A phenylalanine in a loop of the ribosomal silencing factor RsfS from Bacillota is the most distinctive residue of this binding site. Acidic residues lie near it in the loop, and the rest of the site includes a partly hydrophobic sheet face and a helical patch of leucine and tryptophan.

Target sequence: MEKILDLILEAVDNKHGKDTVHIALTDAFTDHFIITTGNSPAQTQAIADEVERVMGKENIYVEQREGYREGSWILLDFGNIILHVFLPEQRQYYSLEKLWQ

Starting antibody Fv: VH: DVQLQESGPSLVKPSQTLSLTCSVTGDTRNFLAWSWIRKFPGNRLEYMGYVFLEILERYNPSLKSRISITRDTSKNQYYLDLNSVTTEDTATYYCANGNLVYWGQGTLVTVSA VL: DIVLTQSPATLSVTPGNSVSLSCRASQSVSSKLHWYQQKSHESPRLLIKAASTRLSGIPSRFSGSGSGTDFTLSINSVETEDFGMYFCQQNYNGQVTFGGGTKLEIK

Predicted complex (target, then binder):
Amino acid sequence: MEKILDLILEAVDNKHGKDTVHIALTDAFTDHFIITTGNSPAQTQAIADEVERVMGKENIYVEQREGYREGSWILLDFGNIILHVFLPEQRQYYSLEKLWQ
Amino acid sequence: DVQLQESGPSLVKPSQTLSLTCSVTGDTRNFLAWSWIRKFPGNRLEYMGYVFLEILERYNPSLKSRISITRDTSKNQYYLDLNSVTTEDTATYYCANGNLVYWGQGTLVTVSA
Amino acid sequence: DIVLTQSPATLSVTPGNSVSLSCRASQSVSSKLHWYQQKSHESPRLLIKAASTRLSGIPSRFSGSGSGTDFTLSINSVETEDFGMYFCQQNYNGQVTFGGGTKLEIK
């Protein structure tokens, strides 16, 4: 698990995700959130693409994918890990990290 | 003081769709996921699935072809639809938040001819 | 699916005595094991989350322990209000299952 989380964080960083946080969830519908920010829809899509590529090398495939076309909030559901890639305004509005801290 | 309350029919005929509503009151800004759970006669609990912010759903595989959970944030409500019910779907149905801390009071649904 | 086996199915106890309820998982769930109480005609009430963390407002006589596959809910000096059903629930790897329950009843 730590290896997989580190790979995702590295992939996000390689595509210049900003303000990246990891939240371990103990009593929720999933185990981990990774939350990051891209400055444009093209960048949020590039971050999501890189994470999917890296996870695919580990034979881990997205189960559900939402918001990719619009790029304002992309959600990649890998089952026990959910990646959230936001534009800055959407990240501030939803403030997911505050809900579990 | 978040409160959940289930509503819908108490009797449904076999082969029909069971439709229930969960109405939520109070400050829900901290709740991102909403779940349905049912309790069969004999006290067996079964997690049915959840919806996350109207955009992500996950269902118990045993129900996947028959179940839909949806949310209407404008009404602060979320819904369960269970298609093609049989008498084996007779249970008390609960709505709850995603971490299963806040539960509705439960509603008994009987499936009978 | 991860199966949770609770034992005993029924536990009779005189108020004031202490009891332990067992929950065993068919595979490791790490610490993602939670304990609920359900009294007659009530909704389930979360007592212990993440194996050992007691929720606010839950009496200190309730405690949880264990990790992996073997978990225990302990109730010290059982009170009359404690009688009812107790369920364990796990959410490892995004899947949610419940144990079959232990009925705690007056001896």

The structures and binding outcomes here all come from a prediction model, and none has been measured. Antibody residues are marked heavy or light and numbered sequentially along each chain, not by an antibody scheme. Unmarked residues, such as that phenylalanine, Phe29, belong to the target. Each step is compared with the parent sequence, the best design up to that point.

## Step 1: heavy L32W and I55K

This pair gives a large predicted gain and becomes the parent sequence. In CDR-H1, heavy Trp32 keeps the leucine's contacts with Leu99 and Trp100 and also reaches Phe29. In CDR-H2, heavy Lys55 still lies against Trp73 and Leu75, but adds contact with Glu66 and a hydrogen bond to the Trp73 backbone. Heavy Phe52 picks up Trp73 too. Either mutation could be responsible.

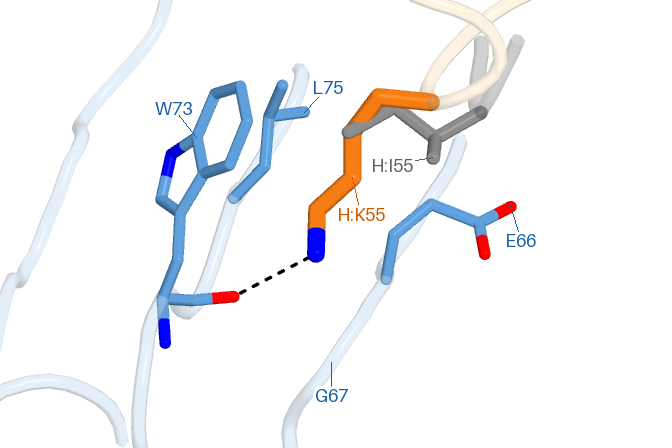
Heavy I55K beside Glu66, Trp73 and Leu75, with the old side chain gray, the new one orange and target residues blue. Throughout, dashed lines are the polar contacts of just the one model drawn; some don't hold up in repeat predictions, and the text doesn't count them.

## Step 2: heavy W32F

Heavy W32F is predicted to be neutral, so tryptophan stays. The smaller ring holds on to Leu99 and Trp100 and trades Phe29 for Leu96. Either aromatic seems able to cover this hydrophobic patch.

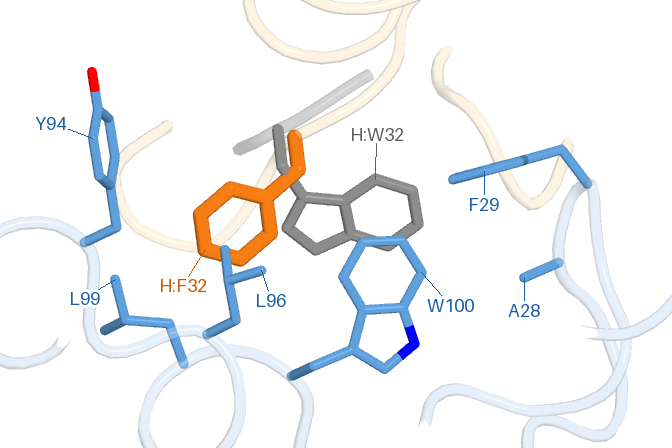
Heavy W32F among Phe29, Leu96, Leu99 and Trp100.

## Step 3: heavy Y50F

The calculation favors heavy Y50F, which is carried forward. Both CDR-H2 rings rest against Phe29, but heavy Arg58 now gains a hydrogen bond to the Phe29 backbone. Removing the hydroxyl may let this nonpolar contact and its neighbors settle better.

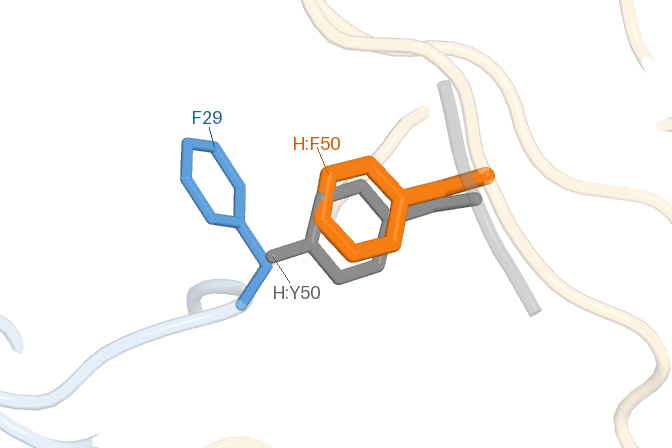
Heavy Y50F next to Phe29.

## Step 4: light G94M

Light G94M is predicted to bind more weakly and is dropped. The CDR-L3 glycine only grazes Phe29, Thr30 and Asp31, whereas methionine presses against Gly79 and Asn80. A greasy side chain may be a poor match for that polar loop.

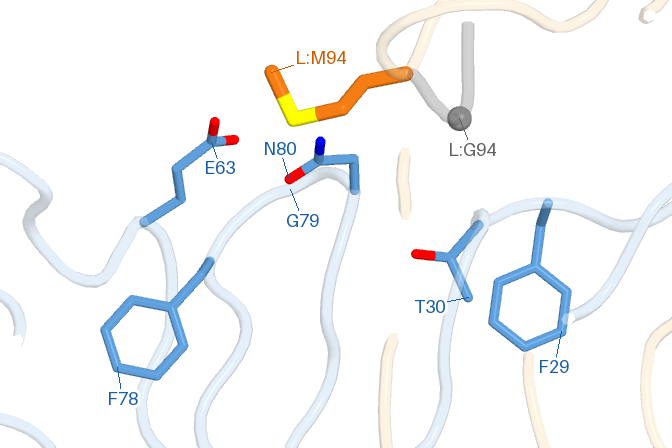
Light G94M near Phe29, Thr30, Gly79 and Asn80.

## Step 5: heavy F50Y and F52L

Together these are strongly disfavored by the calculation and are discarded. The variant has no reliable pose from which to read contacts. In the parent sequence, heavy Phe52 of CDR-H2 touches Phe29, Phe33, Trp73, Leu75, His84 and Leu96. Heavy Tyr50 was compatible with docking earlier, so losing the central ring is the likelier cause, though it is not tested alone.

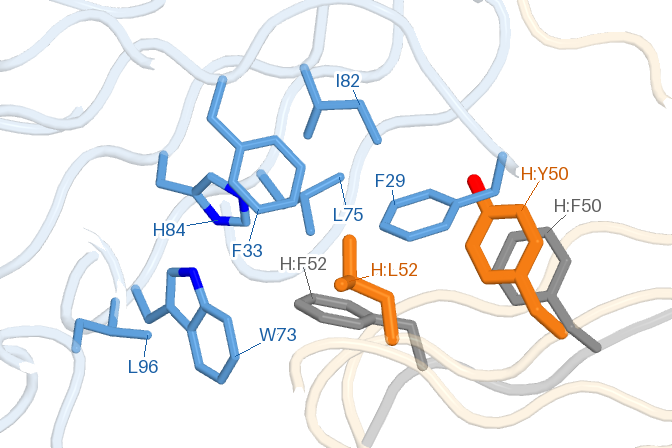
Heavy F52L and F50Y with Phe29, Phe33, Trp73, Leu75 and His84.

## Step 6: heavy R29Y and R58G

The result is a large predicted loss, and neither mutation is kept. Heavy position 29, in CDR-H1, goes from brushing Leu99 to having no consistent contact. In CDR-H2, heavy Arg58 had a salt bridge with Asp77 and hydrogen bonds to the backbones of Phe29 and Gly79, while glycine merely skims Gln64. That missing network is the more plausible explanation.

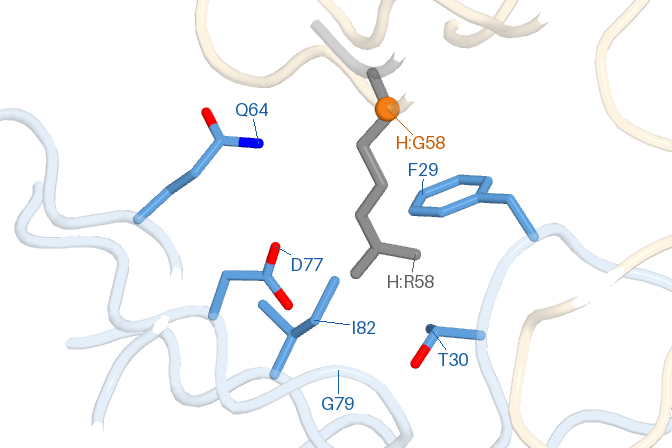
Heavy R58G near Phe29, Gln64, Asp77 and Gly79.

## Step 7: heavy R58L and light G94R

This combination is level with the parent sequence by the score and is not adopted. Heavy Leu58 gives up the arginine's network, but light Arg94 rebuilds it, with the same Asp77 salt bridge and the same bonds to the Phe29 and Gly79 backbones. A few contacts elsewhere, including ones to Leu25 and Asp27, are lost. The target apparently accepts an arginine here from either chain.

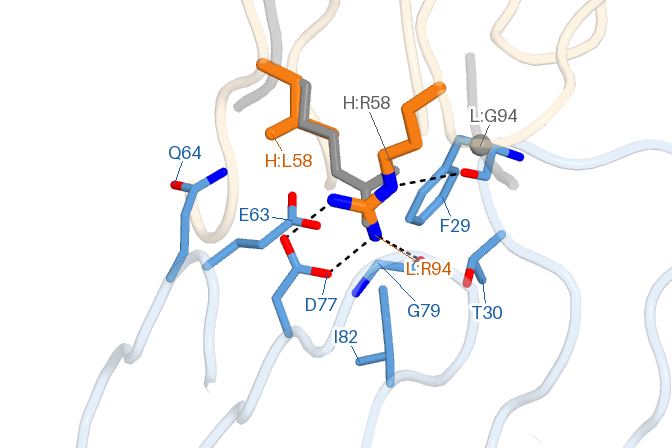
Light G94R and heavy R58L around Phe29, Asp77 and Gly79.

## Step 8: heavy F52S and L56A

The double mutant is predicted to bind far more weakly and is set aside. No dependable pose emerges. Serine removes the aromatic ring, and alanine shortens the CDR-H2 leucine that covered Gln64, Leu75 and Asp77. Much of the hydrophobic core presumably goes with them, but their shares cannot be separated.

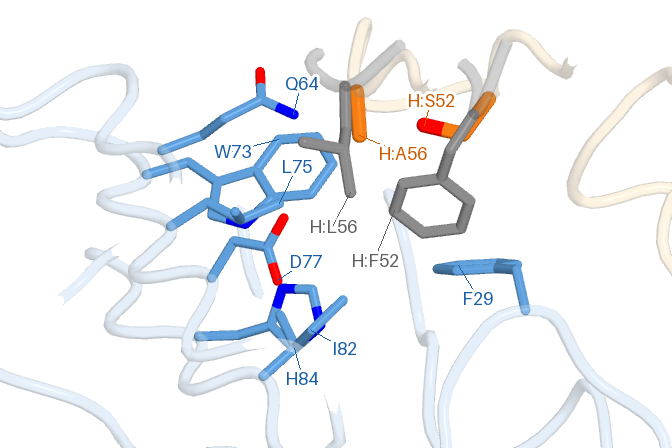
Heavy F52S and L56A, laid onto the earlier pose, with Phe29, Gln64, Trp73 and Leu75.

## Step 9: heavy N99D

Heavy N99D brings no predicted change, and asparagine stays. This CDR-H3 residue still touches Asp27, now with a like charge. Light His34 loses Asp27 while heavy Leu56 gains Phe29. The contacts do not show why the expected repulsion costs so little.

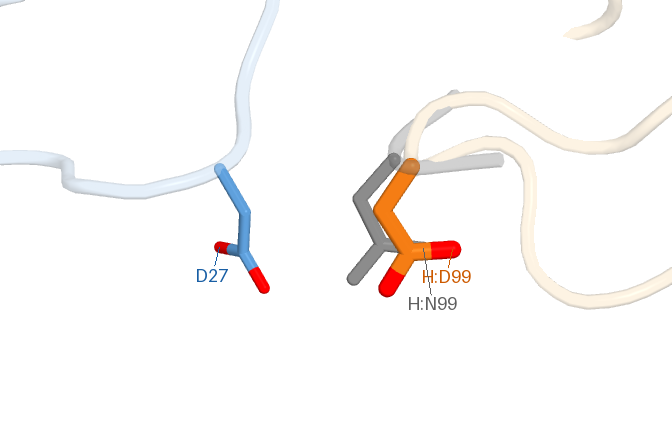
Heavy N99D beside Asp27.

## Step 10: heavy A33L and light N91S

The pair is inferior by the score and is not kept. Heavy Leu33 in CDR-H1 touches Phe29 as alanine did, but heavy Phe52 loses both Phe29 and Phe33, which suggests crowding. In CDR-L3, light Ser91 lacks the asparagine's hydrogen bond to the Ala28 backbone.

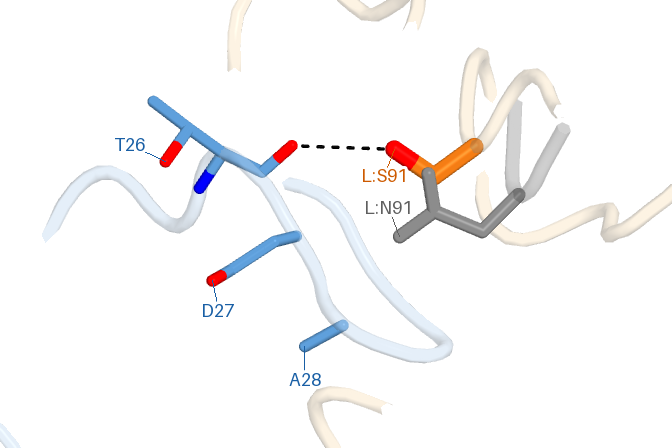
Light N91S near Thr26, Asp27 and Ala28.

## Step 11: light N91S

Alone, light N91S is predicted to be neutral, leaving the parent sequence unchanged. Serine again loses the Ala28 bond and only brushes the loop. That bond seems dispensable, which points to heavy Leu33 as the problem in step 10.

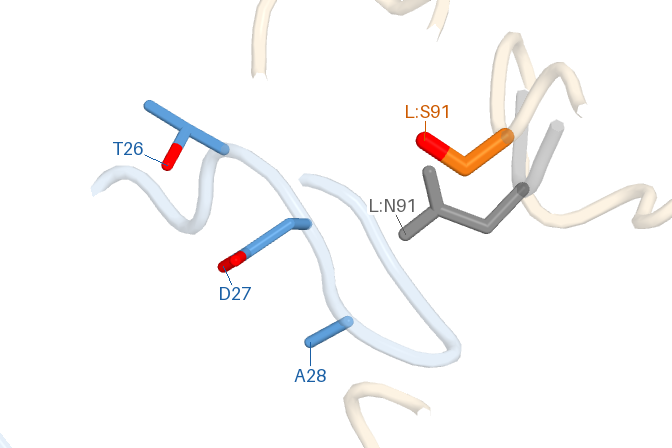
Light N91S as a single mutation, with Thr26, Asp27 and Ala28.

## Step 12: heavy R29S and E57R

These mutations are predicted to be beneficial, and both enter the parent sequence. Heavy Ser29 grazes Leu99 as arginine did, and heavy Arg57 in CDR-H2 keeps the glutamate's backbone hydrogen bond to Gln64. The contacts do not explain the gain. Replacing a negative charge near an acidic surface might help, but neither mutation is isolated.

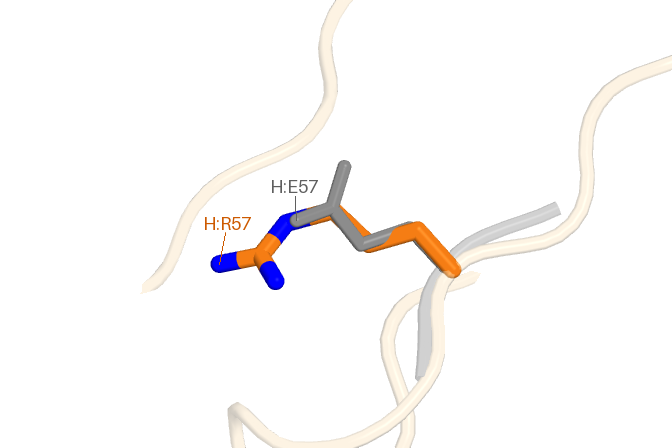
Heavy E57R, with no target residue close enough to be drawn.

## Step 13: heavy K55N

Heavy K55N is a predicted loss, so lysine remains. Asparagine keeps Trp73 but loses Glu66, Leu75 and the bond to the Trp73 backbone. It is probably too short to span them. At Asp27, heavy Asn99 gains a hydrogen bond while light Lys49 loses a salt bridge.

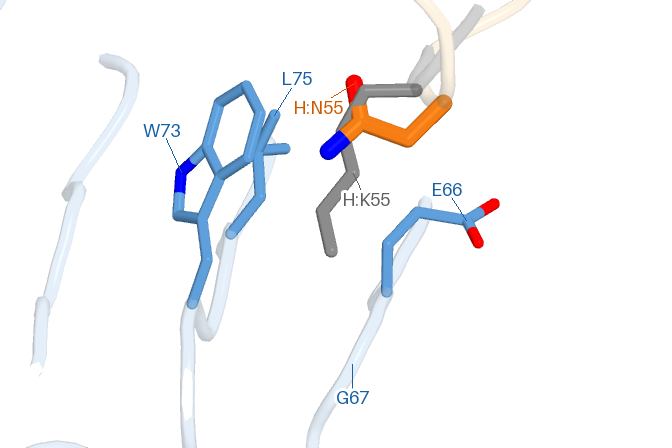
Heavy K55N with Glu66, Trp73 and Leu75.

## Step 14: heavy L56I

The calculation strongly disfavors heavy L56I, and leucine is retained. Both isomers touch Gln64, Leu75 and Asp77, so the contacts alone cannot account for it. Isoleucine branches closer to the backbone and may fit badly or strain the loop.

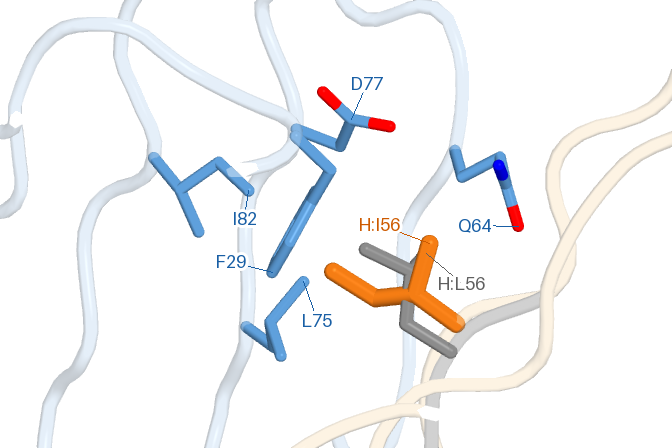
Heavy L56I against Gln64, Leu75 and Asp77.

## Step 15: heavy F50M and G98L

This variant is predicted to bind more weakly and goes no further. Heavy Met50 keeps the Phe29 contact. In CDR-H3, heavy Leu98 reaches Ala28, Phe29 and Trp100, where glycine had no stable contact. The added bulk may crowd the target loop, although the missing ring could also matter.

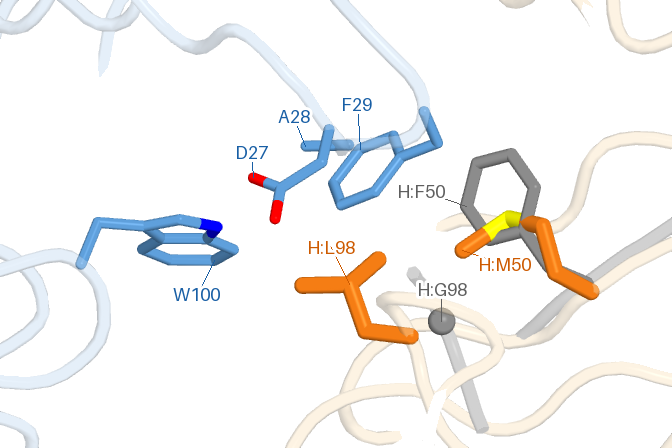
Heavy G98L and F50M around Ala28, Phe29 and Trp100.

## Step 16: heavy K55I

Reverting with heavy K55I is predicted to be deleterious, so lysine stays again. Isoleucine touches Glu66, Trp73 and Leu75 but cannot donate the bond to the Trp73 backbone, and light Asn93 loses its bond to Asn80. Both replacements lack lysine's charged tip, which suggests that it contributed to the gain in step 1.

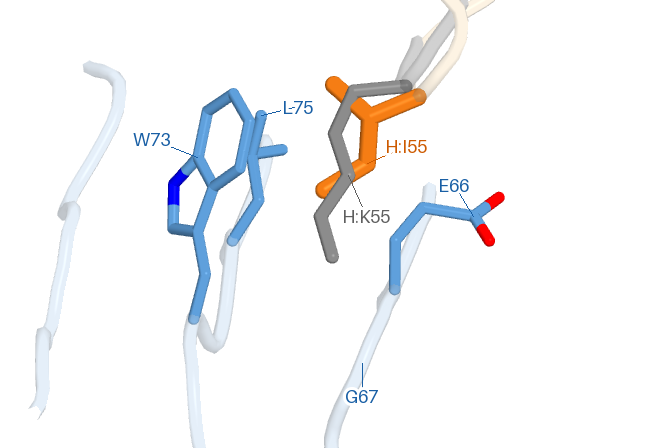
Heavy K55I beside Glu66, Trp73 and Leu75.

## Step 17: heavy A33G

Heavy A33G is superior by the score and is carried forward. Alanine was by now only brushing Phe29, and glycine makes no lasting contact. Heavy Trp32 and heavy Asn99, however, both gain hydrogen bonds to the Asp27 backbone, while heavy Trp32 leaves Leu99 and light Asn93 loses its Asn80 bond. Extra room may let the target loop seat better, consistent with the apparent crowding by leucine.

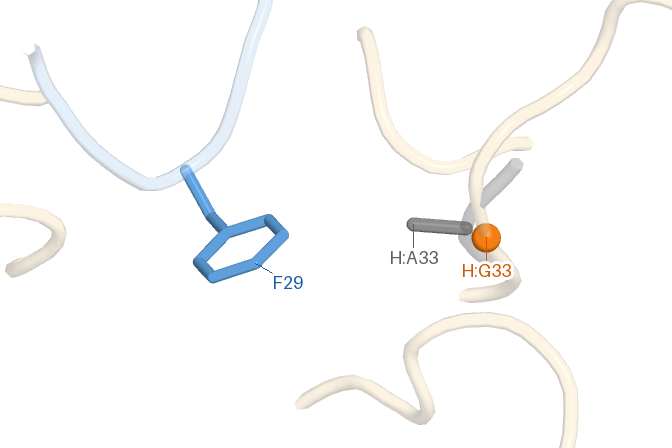
Heavy A33G near Phe29.

## Step 18: heavy F50M

Heavy F50M by itself is predicted to be neutral, and phenylalanine is kept. Methionine still covers Phe29. The two new Asp27 backbone bonds disappear, but heavy Trp32 regains Leu99, and light Asn91 and light Asn93 bond to Thr26 and Asp31. This makes heavy Leu98 the likelier liability in step 15, although the parent sequence has since changed.

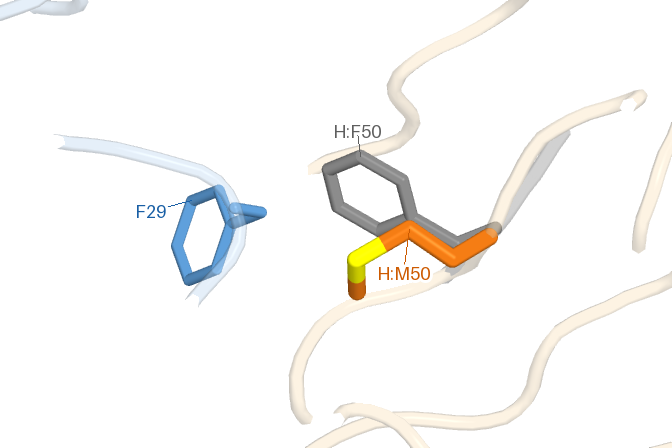
Heavy F50M against Phe29.

## What the predictions favor

The best design comes from step 17 and carries heavy R29S, L32W, A33G, Y50F, I55K and E57R. It has a confidently modelled interface and is predicted to bind far more tightly than the starting Fv.

Final antibody Fv: VH: DVQLQESGPSLVKPSQTLSLTCSVTGDTSNFWGWSWIRKFPGNRLEYMGFVFLEKLRRYNPSLKSRISITRDTSKNQYYLDLNSVTTEDTATYYCANGNLVYWGQGTLVTVSA VL: DIVLTQSPATLSVTPGNSVSLSCRASQSVSSKLHWYQQKSHESPRLLIKAASTRLSGIPSRFSGSGSGTDFTLSINSVETEDFGMYFCQQNYNGQVTFGGGTKLEIK

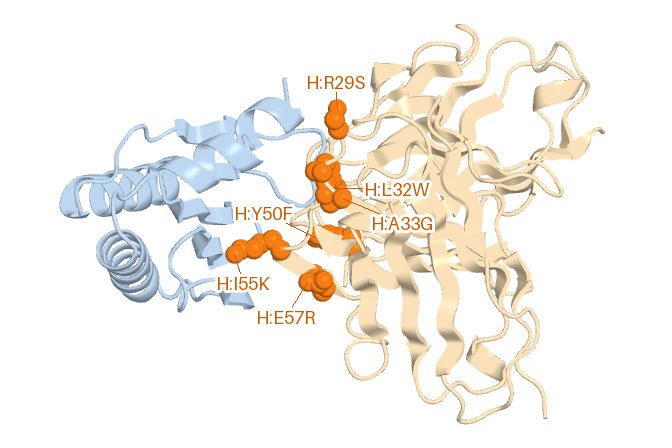
The final complex, with the target pale blue, the binder pale orange and side chains that differ from the start as orange spheres.

The predictions favor a hydrophobic enclosure for Phe29, mostly built from CDR-H2. Heavy Phe52 sits at its center, with leucine specifically at heavy 56 and a nonpolar phenylalanine or methionine at heavy 50. Either tryptophan or phenylalanine at heavy 32 covers the Trp100 patch.

Around that core, the calculation favors long, positive side chains: lysine at heavy 55 for the Trp73 backbone and nearby Glu66, and an arginine for Asp77 and the Phe29 and Gly79 backbones, supplied by heavy 58 or light 94. Light Lys32 and light Lys49 pair with Asp31 and Asp27 in the model, though neither is tested.

Heavy 33 does best as glycine. The changes to avoid are bulk there and probably at heavy 98, methionine at light 94, isoleucine at heavy 56, and combinations that remove the heavy Phe52 ring or leave Asp77 without its arginine.